The target is a helix-turn-helix transcriptional regulator from Xanthomonadaceae.

Target sequence: MEMKTALAGLAALSHESRLRAFRRLVEVGPDGVPVGELRDYLELPAATLTAHLNVLRGAGLVTDQRAGRTIRLRANYGRMNALIDYLTENCCAGSGSCRPAPSCKTDKKGAAK

Starting minibinder: EDYEEELDRIFDAVDNAGDDLSVEEAEENLAKVRRILRRYREELEEDGDREKFWLFVLDIIPKLSKLFKKVLKLKDGNQ

Backbone model:
């Protein structure tokens, strides 16, 4: 994942309502929920939720799944995993400005000691 | 370990530097944040609490976004 892609995901989540929406989708699990149920949980007007979901969809953080006549909203676990991997990536790889001294080694030894 | 306190010290330092922060300093602070997050992730995954780590990250998203934007802006400004 590139930094600008990670930033787009972070920016999409940098709003109270969008954060609450995405957090709820993570909590309910990979099958997601119908849009109406999410709206009722968040207590948001339908137009407001639709605008926020479009931002999250644009960042790839939310996907739709058709289940008969219902559309279920799901967190994109693959995108979230990629974001988490990027946020926790070892800083020593590929950077001359990184400090490879004890702080990089601390990641491997500090918890064990 | 108080990972939230460690992260807040870094986020505060970046905020206090404002526009005086060099690209090298911004990258160093980003590297520190990533190391702290990796330590906490490894700790929580050892206990089977991966979703707890995700929820922790979600709680600090605005601060993470601000730091990443600053690093990207500084790198793109001369490159």
């Amino acid at each position: 994942m590139e930094m600008k892609t990670a930033l787009a995901g972070l920016a999409a989540l940098s709003h109270e309502s969008r954060l609450r929406a995405f957090r709820r989708l993570v909590e309910v699990g990979p099958d997601g929920v119908p849009v109406g149920e999410l709206r009722d949980y968040l207590e948001l007007p339908a137009a407001t939720l639709t605008a926020h979901l479009n931002v999250l969809r644009g960042a790839g953080l939310v996907t739709d799944q058709r289940a008969g006549r219902t559309i279920r909203l799901r967190a994109n676990y693959g995108r979230m995993n990629a974001l988490i991997d990027y946020l926790t990536e070892n800083c020593c790889a590929g950077s001359g400005s990184c400090r490879p001294a004890p702080s990089c080694k601390t990641d491997k030894k500090g918890a064990a000691k | 370990e108080d990972y939230e306190e460690e992260l807040d010290r870094i986020f505060d330092a970046v905020d206090n530097a404002g526009d005086d922060l060099s690209v090298e300093e911004a990258e160093e602070n980003l590297a520190k944040v990533r190391r702290i997050l990796r330590r906490y992730r490894e700790e929580l995954e050892e206990d089977g609490d991966r979703e707890k780590f995700w929820l922790f990250v979600l709680d600090i998203i605005p601060k993470l976004s601000k730091l990443f934007k600053k690093v990207l802006k500084l790198k793109d400004g001369n490159q």

Every structure here is a prediction, and every verdict on binding is computed from those structures rather than measured.

In the first round, the binder gets serine in place of Ala31, tyrosine in place of Phe53 and alanine in place of Pro62. Predicted affinity falls, so we keep the starting design. Tyr53 lies against the target's Ile84 and Thr88 just as phenylalanine did, and the other two positions hardly reach the target. The binder's Arg38 stops packing against the target's Asn90, but the contacts offer no clear explanation.

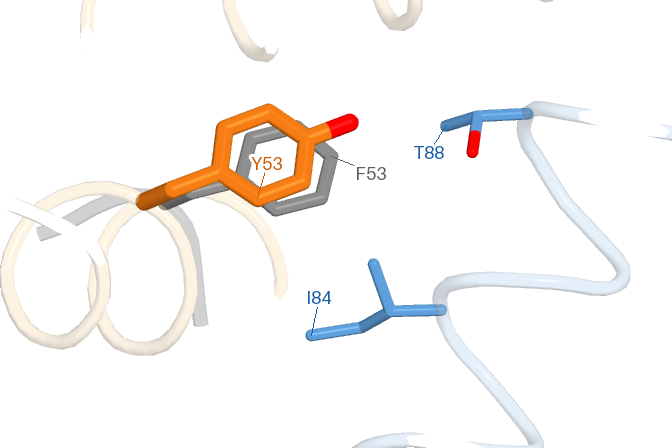
Tyrosine (orange) in place of the binder's Phe53 (gray), with target residues Ile84 and Thr88 (blue). Each close-up shows one of several predicted models, with close polar atoms joined by dashes; the text goes by what most predictions agree on, which may be fewer bonds.

Next come glycine in place of Ala31, leucine in place of Glu51 and asparagine in place of Ser65. This scores far above the start and becomes the best design so far. On the binder's third helix, Asn65 keeps serine's contact with the target's Leu10 and also reaches its Ser14, forming a hydrogen bond. The longer polar side chain may help, though we can't separate its effect from those of the other two mutations.

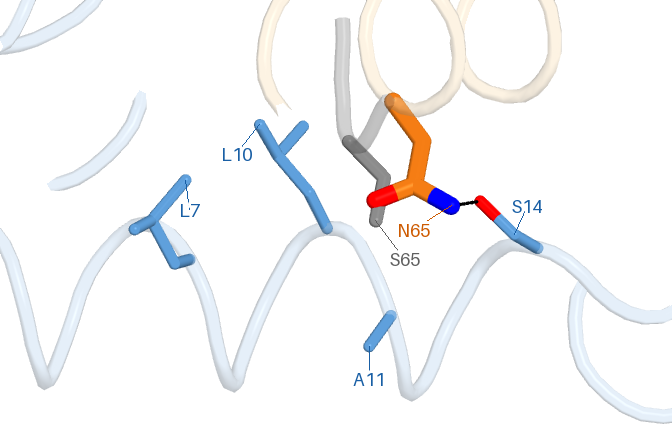
Asparagine in place of Ser65, beside the target's Leu7, Leu10, Ala11 and Ser14.

Now take asparagine in place of Leu30, histidine in place of Leu55 and serine in place of Val71. The combination is predicted to be neutral and isn't kept. Like leucine, His55 touches and hydrogen-bonds to the target's Arg23, and it adds contact with the target's Glu27 for no net gain. The other two positions make no lasting contact.

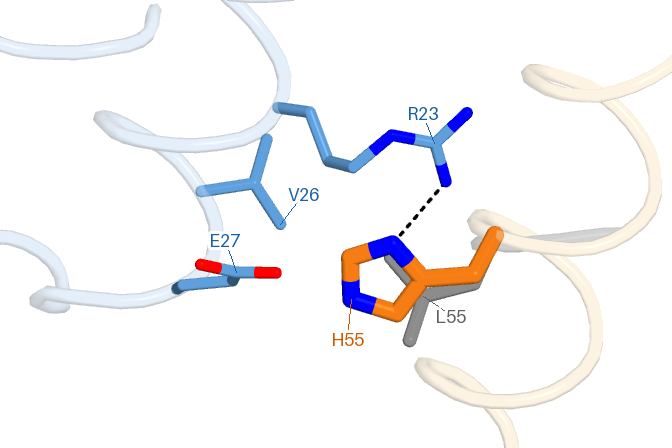
Histidine in place of Leu55, with the target's Arg23, Val26 and Glu27.

With asparagine in place of Asp49 and tyrosine in place of Leu72, predicted affinity rises, and both mutations carry forward. Position 49 sits in a binder loop, out of steady contact. On the third helix, Leu72 only grazed the target's Leu7, whereas tyrosine rests against both that leucine and Met3. The broad ring plausibly covers this hydrophobic patch better, even though the binder's Phe68 gives up its own contact with Leu7.

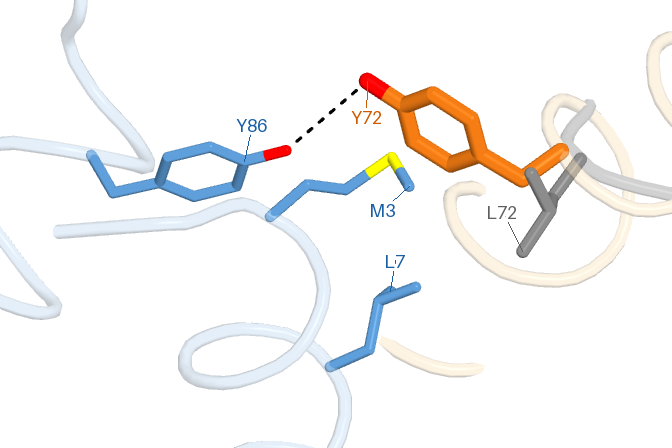
Tyrosine in place of Leu72, near the target's Met3, Leu7 and Tyr86.

The next round puts proline in place of Glu27, tyrosine in place of Arg41 and isoleucine in place of Leu51. It scores far below the best design so far and is dropped. From the binder's second helix, Arg41 made a salt bridge to the target's Asp85 and a hydrogen bond to its Thr88. Tyrosine preserves the packing but neither polar interaction. That is a likely cost, and proline may also strain the helix.

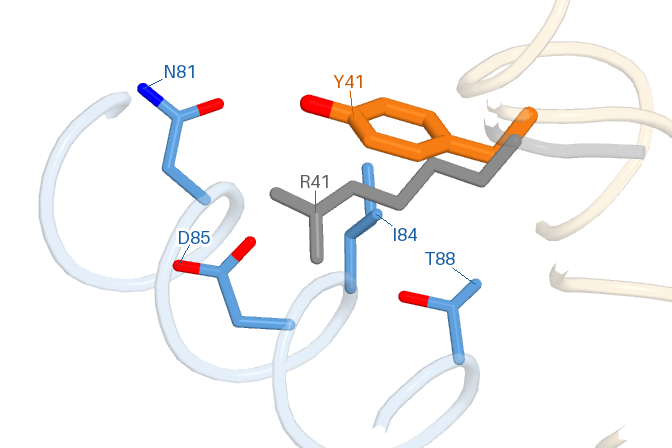
Tyrosine in place of Arg41, with the target's Asn81, Ile84, Asp85 and Thr88.

Then we have valine in place of Pro62, arginine in place of Lys69 and arginine in place of Lys75. Together they are predicted to be beneficial, and all three stay. Val62 settles against the target's Ser14, Arg69 brushes its Leu7, and Arg75 reaches its Met3, where lysine had no steady partner. Removing proline may also stabilize the third helix. Notice that the gain comes even as the binder's Asn65 loses its hydrogen bond to Ser14.

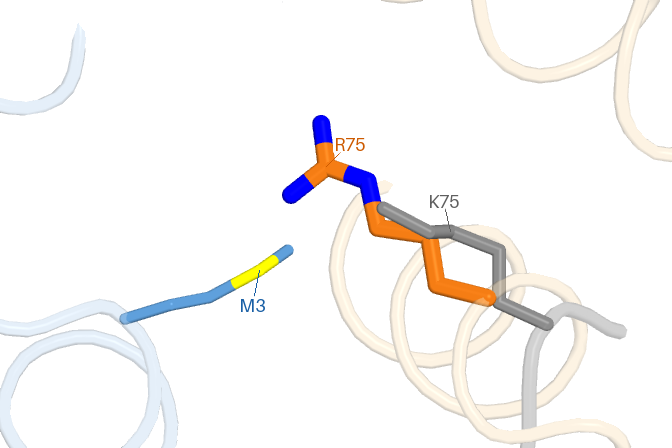
Arginine in place of Lys75, beside the target's Met3.

Consider phenylalanine in place of Arg34 and tyrosine in place of Asn65. Predicted affinity falls sharply, and we keep neither. Arg34, on the second helix, hydrogen-bonded to the target's Tyr86, including its backbone. Phenylalanine instead leans on the target's Leu87, Asn90 and Cys91, while Tyr65 spreads onto its Leu7 and Ala11. The extra packing may not repay the lost hydrogen bonds.

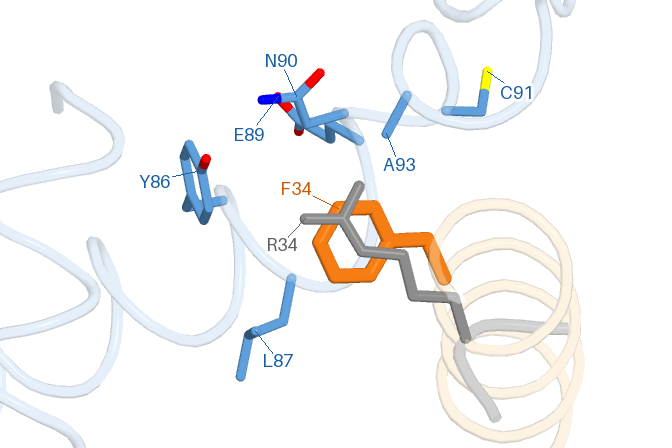
Phenylalanine in place of Arg34, near the target's Tyr86, Leu87, Asn90 and Cys91.

Glutamate in place of Leu58, together with proline in place of Phe68, is predicted to be strongly deleterious and is set aside. Leu58 nestled among the target's Leu19, Phe22, Arg23 and Met80. Glutamate gains a salt bridge to that arginine but loses Phe22 and Met80, and a charge probably suits this greasy pocket poorly. Proline, meanwhile, gives up phenylalanine's packing and may distort the third helix.

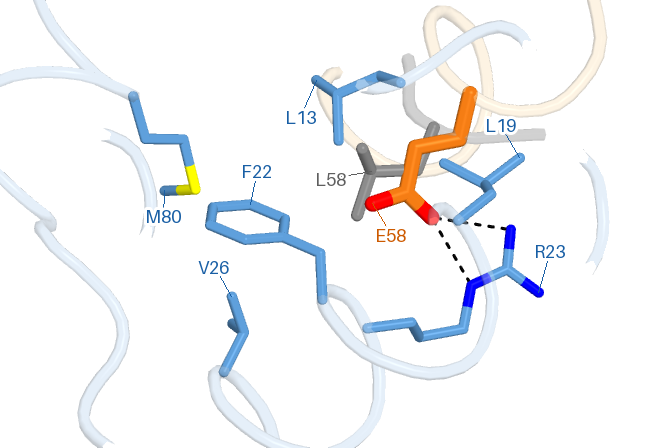
Glutamate in place of Leu58, among the target's Leu19, Phe22, Arg23 and Met80.

What about valine in place of Phe68 and histidine in place of Asn78? Predicted affinity is essentially unchanged, so the best design so far stands. Phenylalanine touched the target's Leu10, Tyr86 and Leu87; valine touches its Met3, Leu7 and Leu10. The binder's Arg34, Leu37 and Leu64 take up contact with Leu87, which may compensate. His78, in a loop, finds no steady partner.

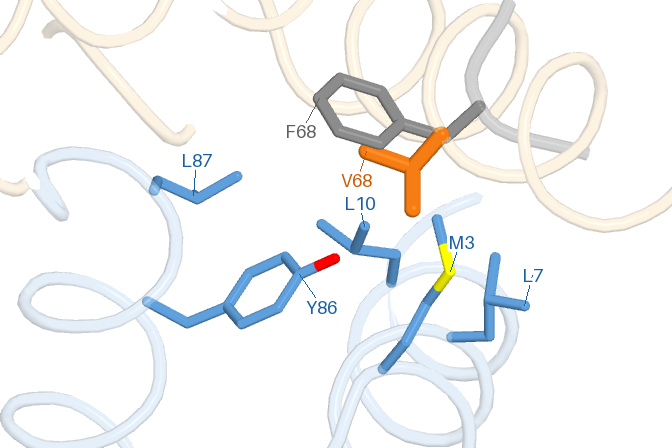
Valine in place of Phe68, with the target's Met3, Leu7, Leu10, Tyr86 and Leu87.

Another round brings phenylalanine in place of Arg38, lysine in place of Arg41 and alanine in place of Val71. It scores below the best design so far and is discarded. Phe38 cannot make arginine's hydrogen bonds to the target backbone at Thr88 and Glu89. Lys41, though still positive, loses the salt bridge to the target's Asp85 and the hydrogen bond to Thr88, so arginine's reach and shape may matter. Ala71 trades the target's Met3 for its Pro102.

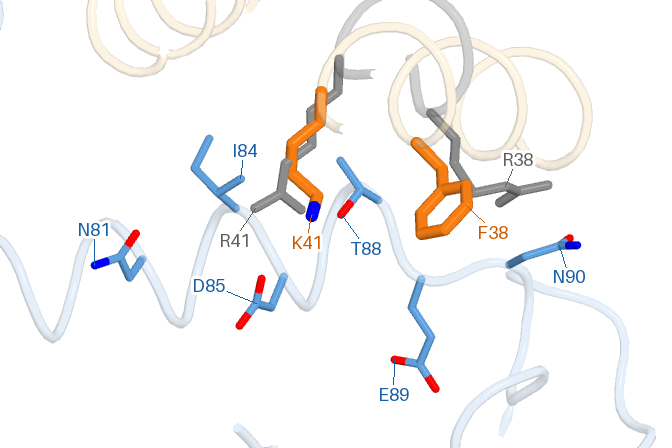
Lysine in place of Arg41 and phenylalanine in place of Arg38, facing the target's Asp85, Thr88, Glu89 and Asn90.

Now we see arginine in place of Glu28 and valine in place of Phe68. The pair is predicted to be neutral and isn't carried forward. Position 28 has no lasting target contact either way. Val68 meets the target's Met3, Leu7, Leu10 and Tyr86, while other binder residues again cover its Leu87. A smaller hydrophobic side chain appears tolerable here.

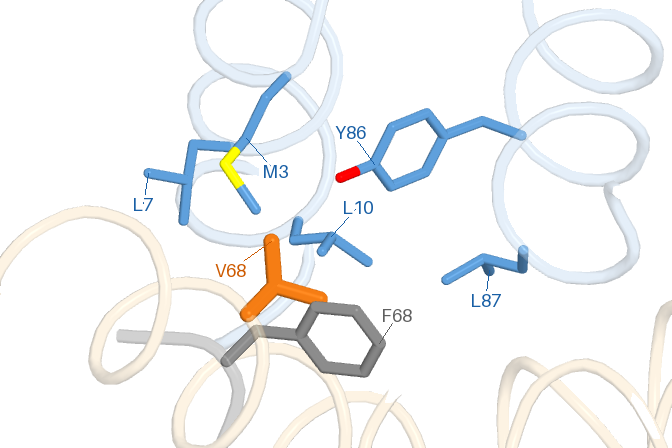
Valine in place of Phe68, among the target's Met3, Leu7, Leu10, Tyr86 and Leu87.

With lysine in place of Arg50, aspartate in place of Leu58 and isoleucine in place of Leu64, predicted affinity falls a long way, and none is kept. Like glutamate, Asp58 pairs with the target's Arg23 but abandons its Phe22 and Met80, which again suggests that the pocket needs a hydrophobic occupant. Ile64 sits more firmly against the target's Leu10 and Leu87 without rescuing the design, and Lys50 makes no steady contact.

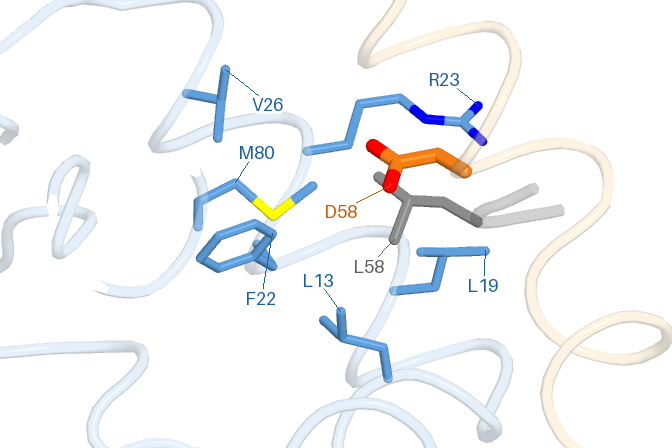
Aspartate in place of Leu58, with the target's Leu19, Phe22, Arg23 and Met80.

Next are isoleucine in place of Arg34, asparagine in place of Leu51 and tyrosine in place of Phe53. They are predicted to be strongly deleterious, and we leave them behind. Ile34 loses the hydrogen bonds to the target's Tyr86, and Tyr53 slips off its Thr88, although Asn51 gains a hydrogen bond to the target backbone at Val26. The whole binder shifts, so blame is hard to assign.

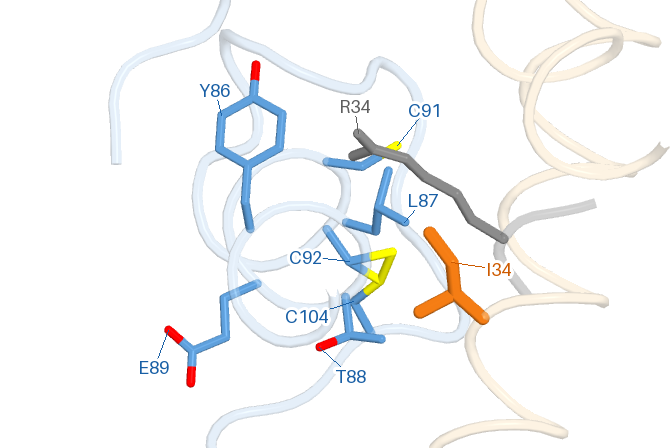
Isoleucine in place of Arg34, near the target's Tyr86, Leu87, Thr88 and Cys91.

This round has tyrosine in place of Leu51, lysine in place of Leu58 and arginine in place of Leu64. It scores far below the best design so far, which stays. The binder can't be placed reliably, so we have no new contacts to interpret. Putting positive charges on its hydrophobic face is a plausible cause.

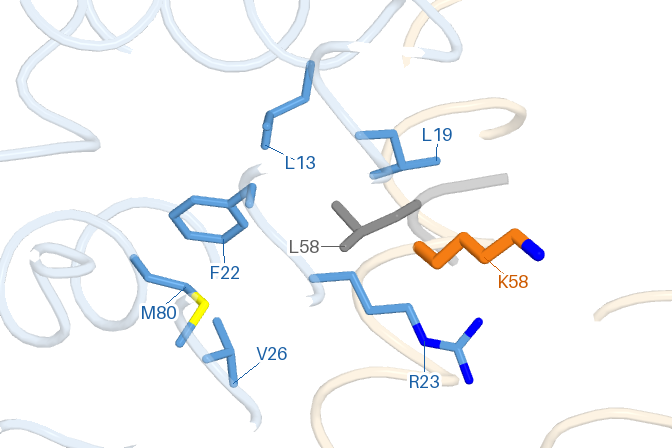
Lysine in place of Leu58, shown with the target's Leu19, Phe22, Arg23 and Met80.

Take phenylalanine in place of Arg34, aspartate in place of Phe53 and alanine in place of Leu55. Predicted affinity falls steeply, and the set is rejected. How this variant would sit is uncertain too. The original residues engaged the target's Tyr86, Ile84, Thr88 and Arg23, so several supports may have gone at once.

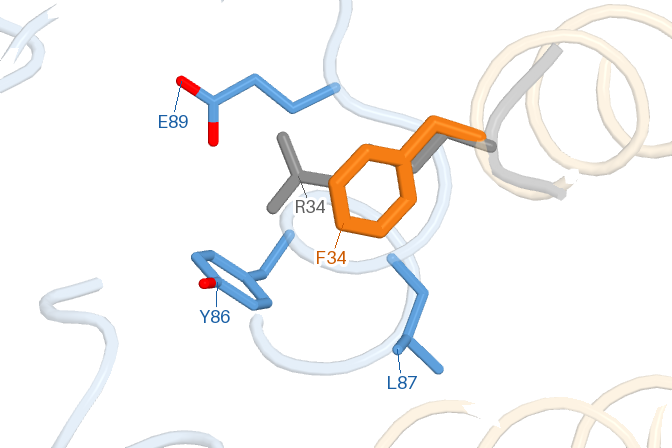
Phenylalanine in place of Arg34, laid onto the earlier design's pose, beside the target's Tyr86, Leu87 and Glu89.

Then come tryptophan in place of Phe53 and methionine in place of Leu64. The pair scores far below the best design so far and isn't kept. Trp53 still touches the target's Ile84 and Thr88, and Met64 meets its Leu87. Yet the binder's Arg34 loses a hydrogen bond to the target's Tyr86, while Arg38 and Arg41 stop packing against the target's Asn90 and Ile84, respectively. Perhaps the bulkier ring nudges the second helix out of position.

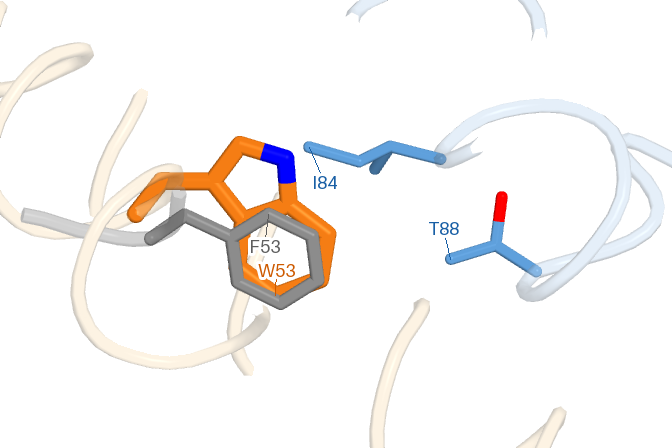
Tryptophan in place of Phe53, with the target's Ile84 and Thr88.

The best design overall scores far above the start. It carries Gly31, Asn49, Leu51, Val62, Asn65, Arg69, Tyr72 and Arg75, and its interface is predicted with confidence.

Final sequence: EDYEEELDRIFDAVDNAGDDLSVEEAEENLGKVRRILRRYREELEEDGNRLKFWLFVLDIIVKLNKLFRKVYKLRDGNQ

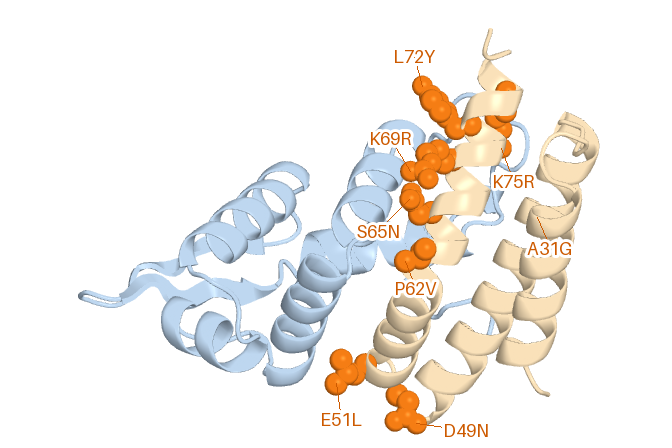
The final complex, with the target in pale blue, the binder in pale orange and side chains that differ from the start as orange spheres.

So what does this target want? Mutations always came in groups, so the lessons about single positions are inferences. The predictions favor a hydrophobic face on the binder's third helix: leucine at 58 in the target's pocket of Leu19, Phe22 and Met80, with Phe53, Trp54 and Val57 around the target's Ile84, and Ile61 against its Leu10 and Leu13. Position 68 accepts phenylalanine or valine. They also favor valine at 62 and asparagine at 65 beside the target's Ser14, and tyrosine at 72 and arginine at 75 over its Met3.

Around that face, the favored design pairs Asp59 with the target's Arg23 and keeps arginines at 34, 38 and 41 for polar bonds to the target's stretch from Asp85 to Glu89. The predictions argue against replacing those arginines, exchanging Phe53 for a larger or charged residue, introducing proline into the helices, or putting a charge at 58, even one that gains a salt bridge.